User: Which surface of the target does this minibinder cover? The target is a Mon2/Sec7/BIG1-like dimerisation and cyclophilin-binding domain-containing protein from Peronosporaceae.

Target sequence: MDFLRLLSADLHALRGEAKRKYPVVKEAVDRALETLPALQQQYAALLRVEGRAPGPGHPLFKSESVLRPFLLACNHTNASHKILVLALASIQRLVSWDAIDPASVGSILRVLQIQAEKNSHVDVQVKLLQTLLQLVTLAYEDKKDGEETPTRRTEISQSATGERFG

Starting binder: SSEEEEEARAERSARYRYSLSMAFSGLRELEEIAEGSDPEAKRRREEAIEDAADAVYAAMELLREELEEEEEEDEEDDED

Computed backbone of the complex, before any changes:
Amino acid sequence: MDFLRLLSADLHALRGEAKRKYPVVKEAVDRALETLPALQQQYAALLRVEGRAPGPGHPLFKSESVLRPFLLACNHTNASHKILVLALASIQRLVSWDAIDPASVGSILRVLQIQAEKNSHVDVQVKLLQTLLQLVTLAYEDKKDGEETPTRRTEISQSATGERFG
Amino acid sequence: SSEEEEEARAERSARYRYSLSMAFSGLRELEEIAEGSDPEAKRRREEAIEDAADAVYAAMELLREELEEEEEEDEEDDED
């Protein structure tokens, strides 16, 4: 199970799309990639000491420096729909793993609202709706925590993909 | 007439943007209600969550309707 490996892949994908076009985003990705080895070492140390891997919501994963490149991409004046879709998909992964510091939720909402107001591309609008639905889902107080199958989240996520628009 | 169709699309677009705006307002309200241990704050939080969910679902429905209308227009163009 490698949330950190998937996160690394997200950062590399964003880096590739941002490379020559969005140097501020690329630099933020490089800063985030520099922090990953330390996070991986802390993950391994916690697993060794506690006998269990840290799971969703663990403070280890709530790194603002990891979130920042995706927010910068969403806040970029001339962001293409391709980089926006990549950044939003990565934000969705962070949300689904409860890897967002509560203090950062306002920043996420602000960049989502900026793009909702100025971007008419359908793929971006779909991703915005999916992300908003995820945030609503996290706000639900579903007391089936420790639940093996959070069915309600799955149904909401499928609605956000358009398969359940009806 | 095409003027009536353009006005209908503009109205749906305005309703879509309004629903999105309501979703954002609801989610920001949730941030401000949290941390209260007050029973009334818990009730207001649940209502804000439901309002935000309703707004997101309304926006999804309006987007779905726009996509279906575009599909119908393509089919009519093929027949004409």

Model: Its two helices cover a helical, largely hydrophobic face that includes the target's Leu109, Leu129, Leu132, Leu133 and Val136, with polar residues such as Gln113 and Gln125 alongside. The binder has 80 residues, so every residue numbered above 100 here is the target's, and the others are the binder's. All structures and binding changes come from a model's predictions for each variant, not from measurements.

User: With the starting binder as the baseline, what does L20F+R28F do in the first round?

Model: The predicted effect is strongly positive, and this becomes the baseline. In the first helix, Leu20 only grazes the target, whereas Phe20 settles against Ala116, Leu128, Leu129 and Leu132. Phe28 gives up arginine's hydrogen bond to Gln113 and lies against Leu109 and Arg110. The rings probably bury more hydrophobic surface, though their contributions cannot be separated.

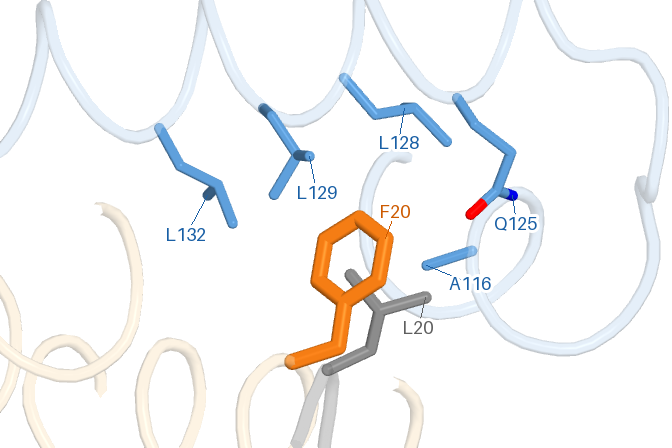
L20F beside Ala116, Leu128, Leu129 and Leu132, with the old side chain gray, the new one orange and target residues blue. These views use one predicted model apiece and draw its polar contacts as dashes; the discussion ignores those that don't recur across predictions.

User: What about F24K+V56M?

Model: This has a large negative predicted effect. In the baseline, Phe24 contacts Leu112, Gln113, Ala116 and Leu132, while Val56 in the second helix meets Leu132 and Leu133. The variant cannot be placed reliably. Burying a charge in that mostly nonpolar patch is a plausible cause, as is crowding by methionine.

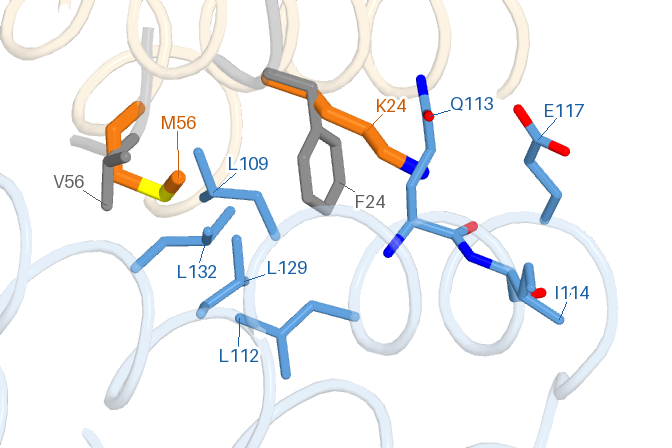
F24K+V56M overlaid on the baseline pose, near Leu112, Gln113 and Leu132.

User: How does L30I+E31D fare?

Model: The predicted effect is positive, so both mutations join the baseline. Their own contacts hardly explain it: position 30 still brushes Ala139, and position 31 still touches Val105. Nearby, Leu27 gains contact with Leu135, perhaps reflecting a closer fit, although the loop residue Glu35 now approaches the similarly charged Asp142.

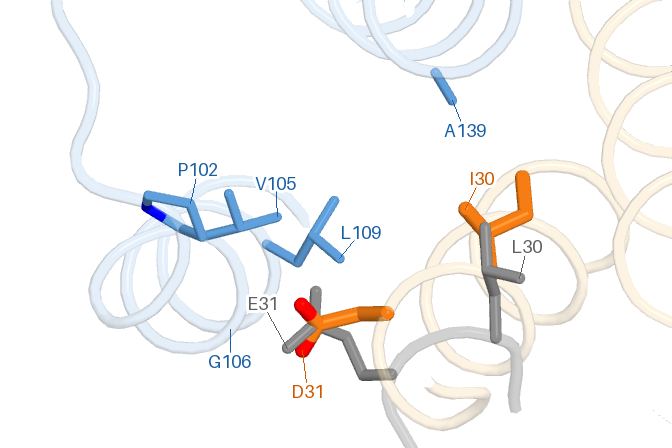
L30I+E31D with Val105, Leu109 and Ala139.

User: And F24N+F28K?

Model: The prediction is strongly negative. The binder adopts a different pose, with Asn24 just skimming Leu133 and Lys28 making no lasting contact. Both rings lose their hydrophobic partners, including Leu112 and Leu109, and these polar replacements seem poor substitutes.

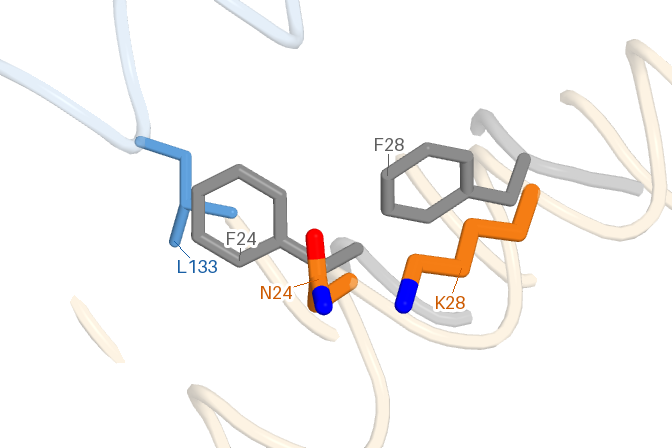
F24N+F28K near Leu133, with the baseline binder overlaid on the variant's pose.

User: What comes of A10E+A59G?

Model: Its predicted effect is negative. Position 10 stays off the target, while Gly59 loses most of alanine's contact with Leu129. Hydrogen bonds also disappear between Tyr16 and Gln125, and between Tyr57 and the backbone of Glu155 and Ile156. Glycine may both leave a gap and loosen the helix.

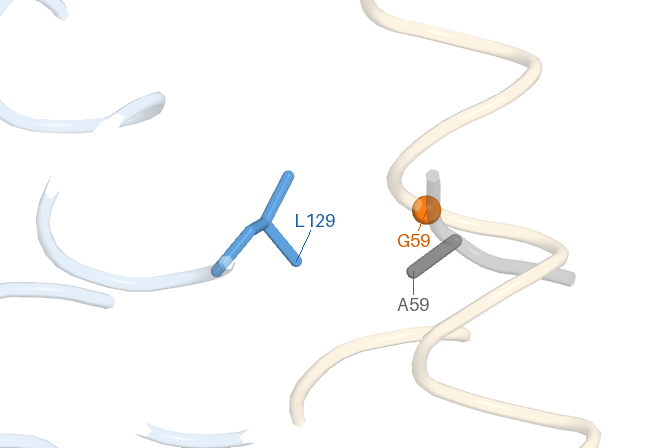
A59G beside Leu129.

User: What happens with Y16S+Y57F?

Model: The predicted effect is neutral, and the baseline stays. Ser16 loses tyrosine's contacts with Gln125 and Leu129. Phe57 keeps Leu133 but loses Ile156, Ser159 and the backbone hydrogen bonds. Phe20 also leaves Leu128, while Arg45 gains a salt bridge to Asp142. Either the tyrosines contribute little or that bridge compensates.

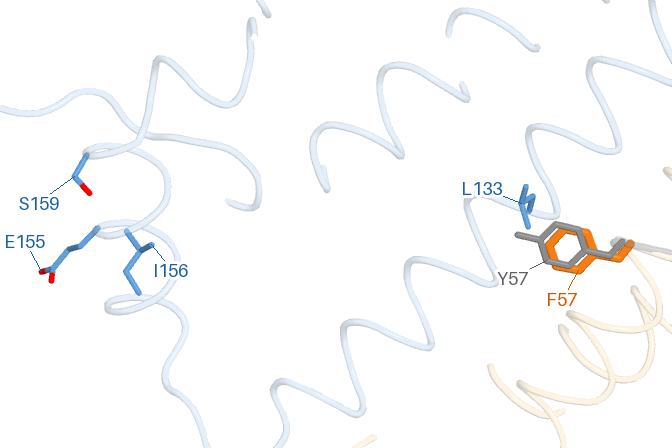
Y57F with Leu133, Glu155, Ile156 and Ser159.

User: Where does A23Y+F24R land?

Model: It is strongly negative in the prediction, with no dependable placement of the binder. Ala23, which lightly touches Leu132, becomes much bulkier, and Phe24 gives way to a charged side chain. Either could disrupt the packing around Leu132.

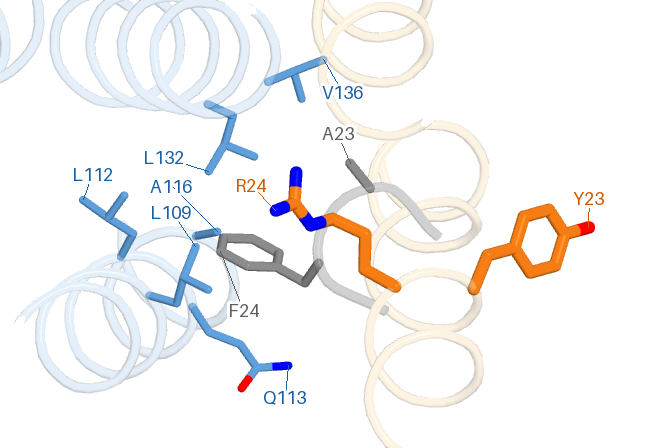
A23Y+F24R overlaid on the baseline pose, near Leu112, Ala116 and Leu132.

User: How about R17N+Y57L?

Model: Predicted binding is essentially unchanged. Position 17 engages the target in neither form. Leu57 retains only Leu133, while Met60 and Leu63 pick up Phe165. As with Phe57, a nonpolar side chain seems adequate here without tyrosine's hydrogen bonds.

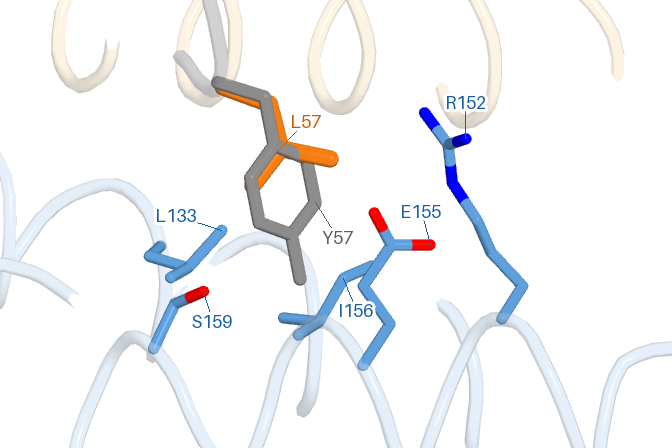
Y57L with Leu133, Glu155, Ile156 and Ser159.

User: What does E46L+E50W give?

Model: It gives a large negative predicted effect. Leu46 reaches Tyr140, a contact Glu46 lacks, and Trp50 swaps a faint touch on Arg152 for faint ones on Tyr140, Glu147 and Pro150. The binder shifts, losing Asp54's salt bridge to Arg152 and Tyr57's backbone hydrogen bonds. The new hydrophobic groups may favor a poorer overall fit.

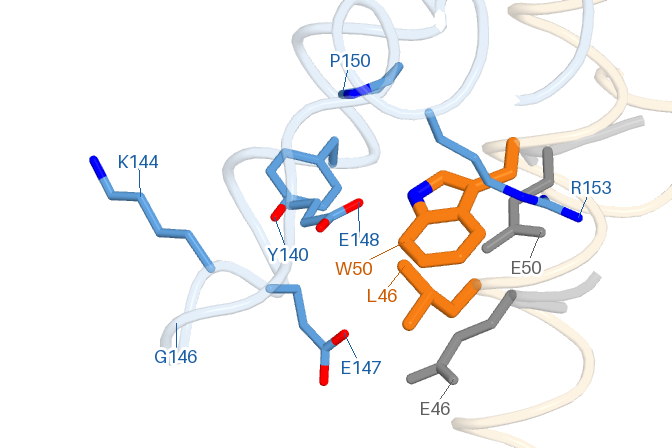
E46L+E50W near Tyr140, Glu147 and Pro150.

User: And the round with I49L+A52Q?

Model: The predicted effect is sharply negative. Leu49 keeps Ala139 and Tyr140, and Gln52 presses on Val136, which alanine only brushes. The pose moves: Phe20 trades Leu132 for Gln125, Phe24 trades Gln113 for Leu128 and Leu129, and Leu27 leaves Leu135. A larger polar residue against Val136 may displace the binder, though leucine's different branching could also matter.

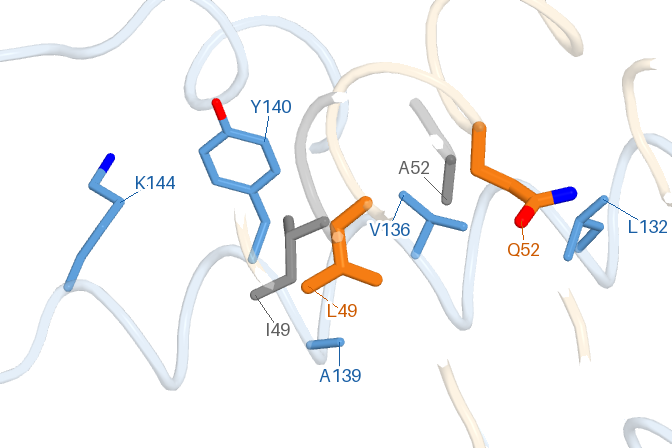
I49L+A52Q with Val136, Ala139 and Tyr140.

User: What is the result of F20Y+K42M?

Model: The prediction turns strongly negative, and the complex has no trustworthy arrangement. Lys42 has no regular partner on the target, whereas Phe20 sits among Ala116, Leu128, Leu129 and Leu132. That makes tyrosine's hydroxyl, poorly suited to nonpolar surroundings, the likelier cause, though it is not tested alone.

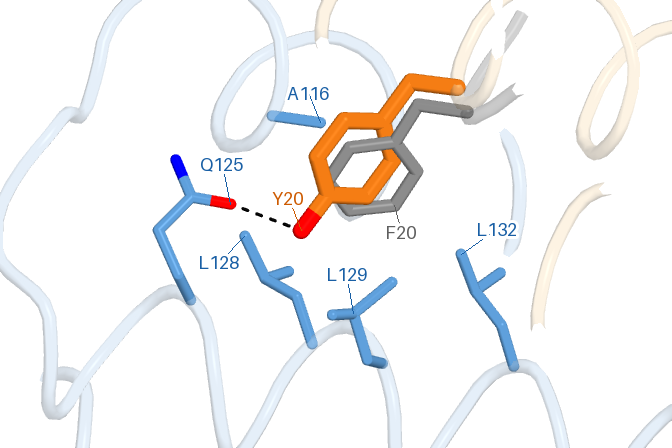
F20Y with Ala116, Leu128, Leu129 and Leu132.

User: What about E35Y+R64K?

Model: Their predicted effect is negligible. Tyr35 removes the like-charge pairing with Asp142 but finds no partner. Lys64, unlike the baseline's arginine, forms a salt bridge with Glu163 and touches Phe165, while Tyr57 loses its hydrogen bond to Glu155. These peripheral changes appear to be minor or to cancel.

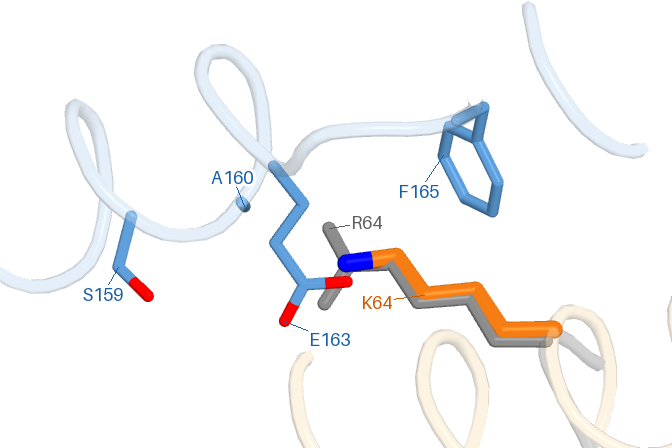
R64K near Glu163 and Phe165.

User: How does Y57R+A59L compare?

Model: The effect is predicted to be negative. Arg57 loses all of tyrosine's contacts, including the one with Leu133 that phenylalanine and leucine preserve. Leu59 still meets Leu129, but Tyr16 leaves Gln125 and Phe20 leaves Leu128. The charge at 57, the bulk at 59 or both could be responsible.

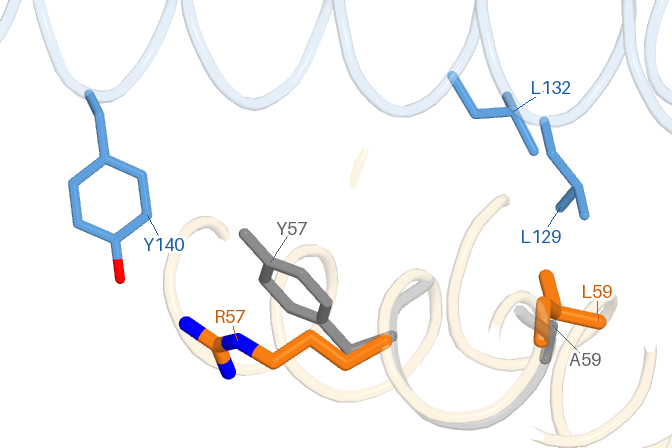
Y57R+A59L near Leu129 and Leu132, with the baseline binder overlaid on the variant's pose.

User: And D31S+D54R?

Model: The prediction shows no appreciable change. Ser31 touches Val105 as aspartate does. Arg54 forfeits the salt bridge to Arg152, and Tyr57's backbone hydrogen bonds go too. These links therefore seem dispensable, and their loss alone is unlikely to explain the result for E46L+E50W.

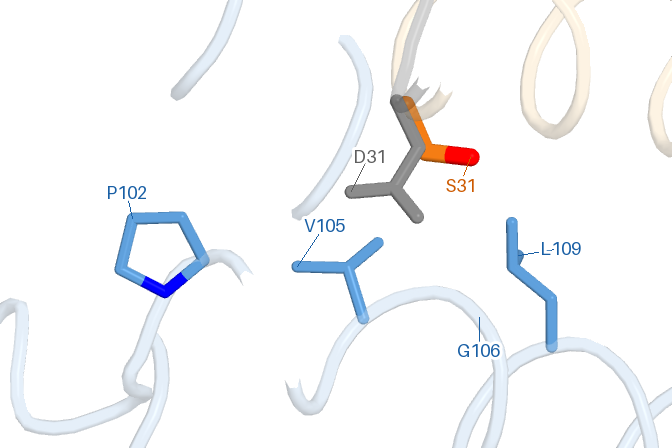
D31S with Pro102, Val105, Gly106 and Leu109.

User: What follows from I49V+M60V?

Model: A large negative effect is predicted. Val49 still meets Ala139 and Tyr140, but Val60 reaches only Leu129, where methionine also covers Leu133. Leu63 loses Val126 as well. The shorter side chains probably underfill the interface, and valine is also less favorable in a helix.

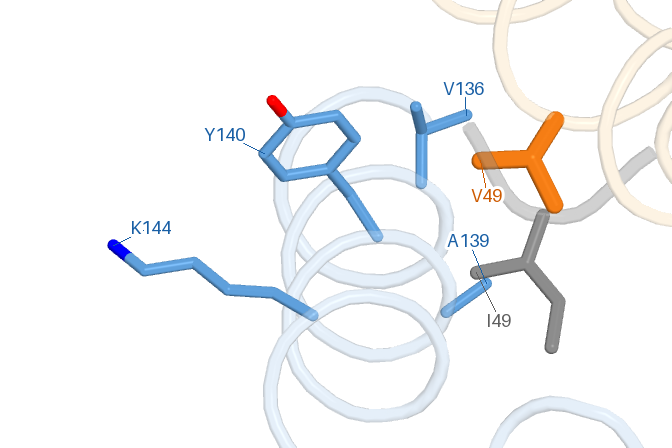
I49V with Val136, Ala139 and Tyr140.

User: What does I30V+I49F do?

Model: Its predicted effect is strongly negative. Val30 loses isoleucine's light touch on Ala139, and Phe49 keeps Ala139 but loses Tyr140. The binder shifts, separating Glu35 from Asp142 but also Leu27 from Leu132 and Leu135. The ring may be too bulky for this spot.

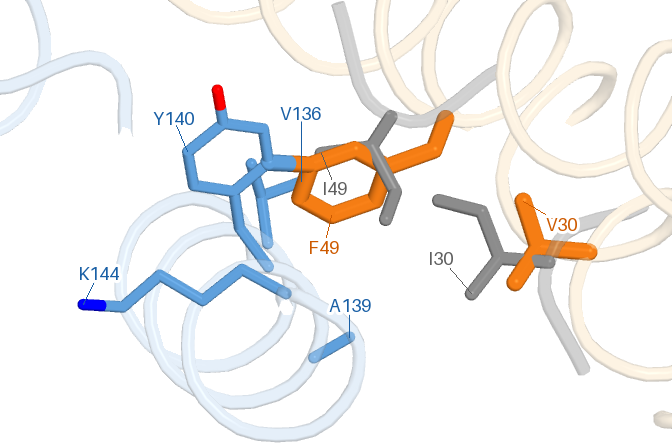
I30V+I49F with Val136, Ala139 and Tyr140.

User: Which design comes out best overall?

Model: The one carrying L20F+R28F+L30I+E31D. Its predicted effect relative to the start is strongly positive, and its interface is modelled with confidence.

Final binder: SSEEEEEARAERSARYRYSFSMAFSGLFEIDEIAEGSDPEAKRRREEAIEDAADAVYAAMELLREELEEEEEEDEEDDED

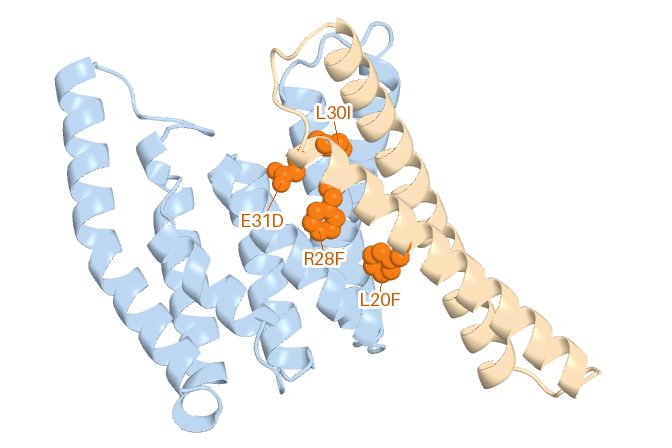
The final complex, with the target pale blue, the binder pale orange and side chains that differ from the start as orange spheres.

User: So what does this target want from a binder?

Model: The predictions favor well-fitted hydrophobic side chains. On the first helix, that means Phe20 and Phe24 around the target's Ala116 and Leu132, Leu27 against Leu135 and Val136, and Phe28 against Leu109. On the second, they favor Ile49 against Ala139 and Tyr140, small alanines at 52 and 59, Met60 spanning Leu129 and Leu133, and an aromatic residue or leucine at 57. Peripheral hydrogen bonds and salt bridges appear to matter less.

Because the mutations come in pairs, each preference is an inference. The predictions argue against polar or charged groups at 20 and 24, added bulk at 23 or 52, large hydrophobic residues at 46 and 50 together, glycine at 59, a shorter side chain at 60, and even modest reshaping of Ile49.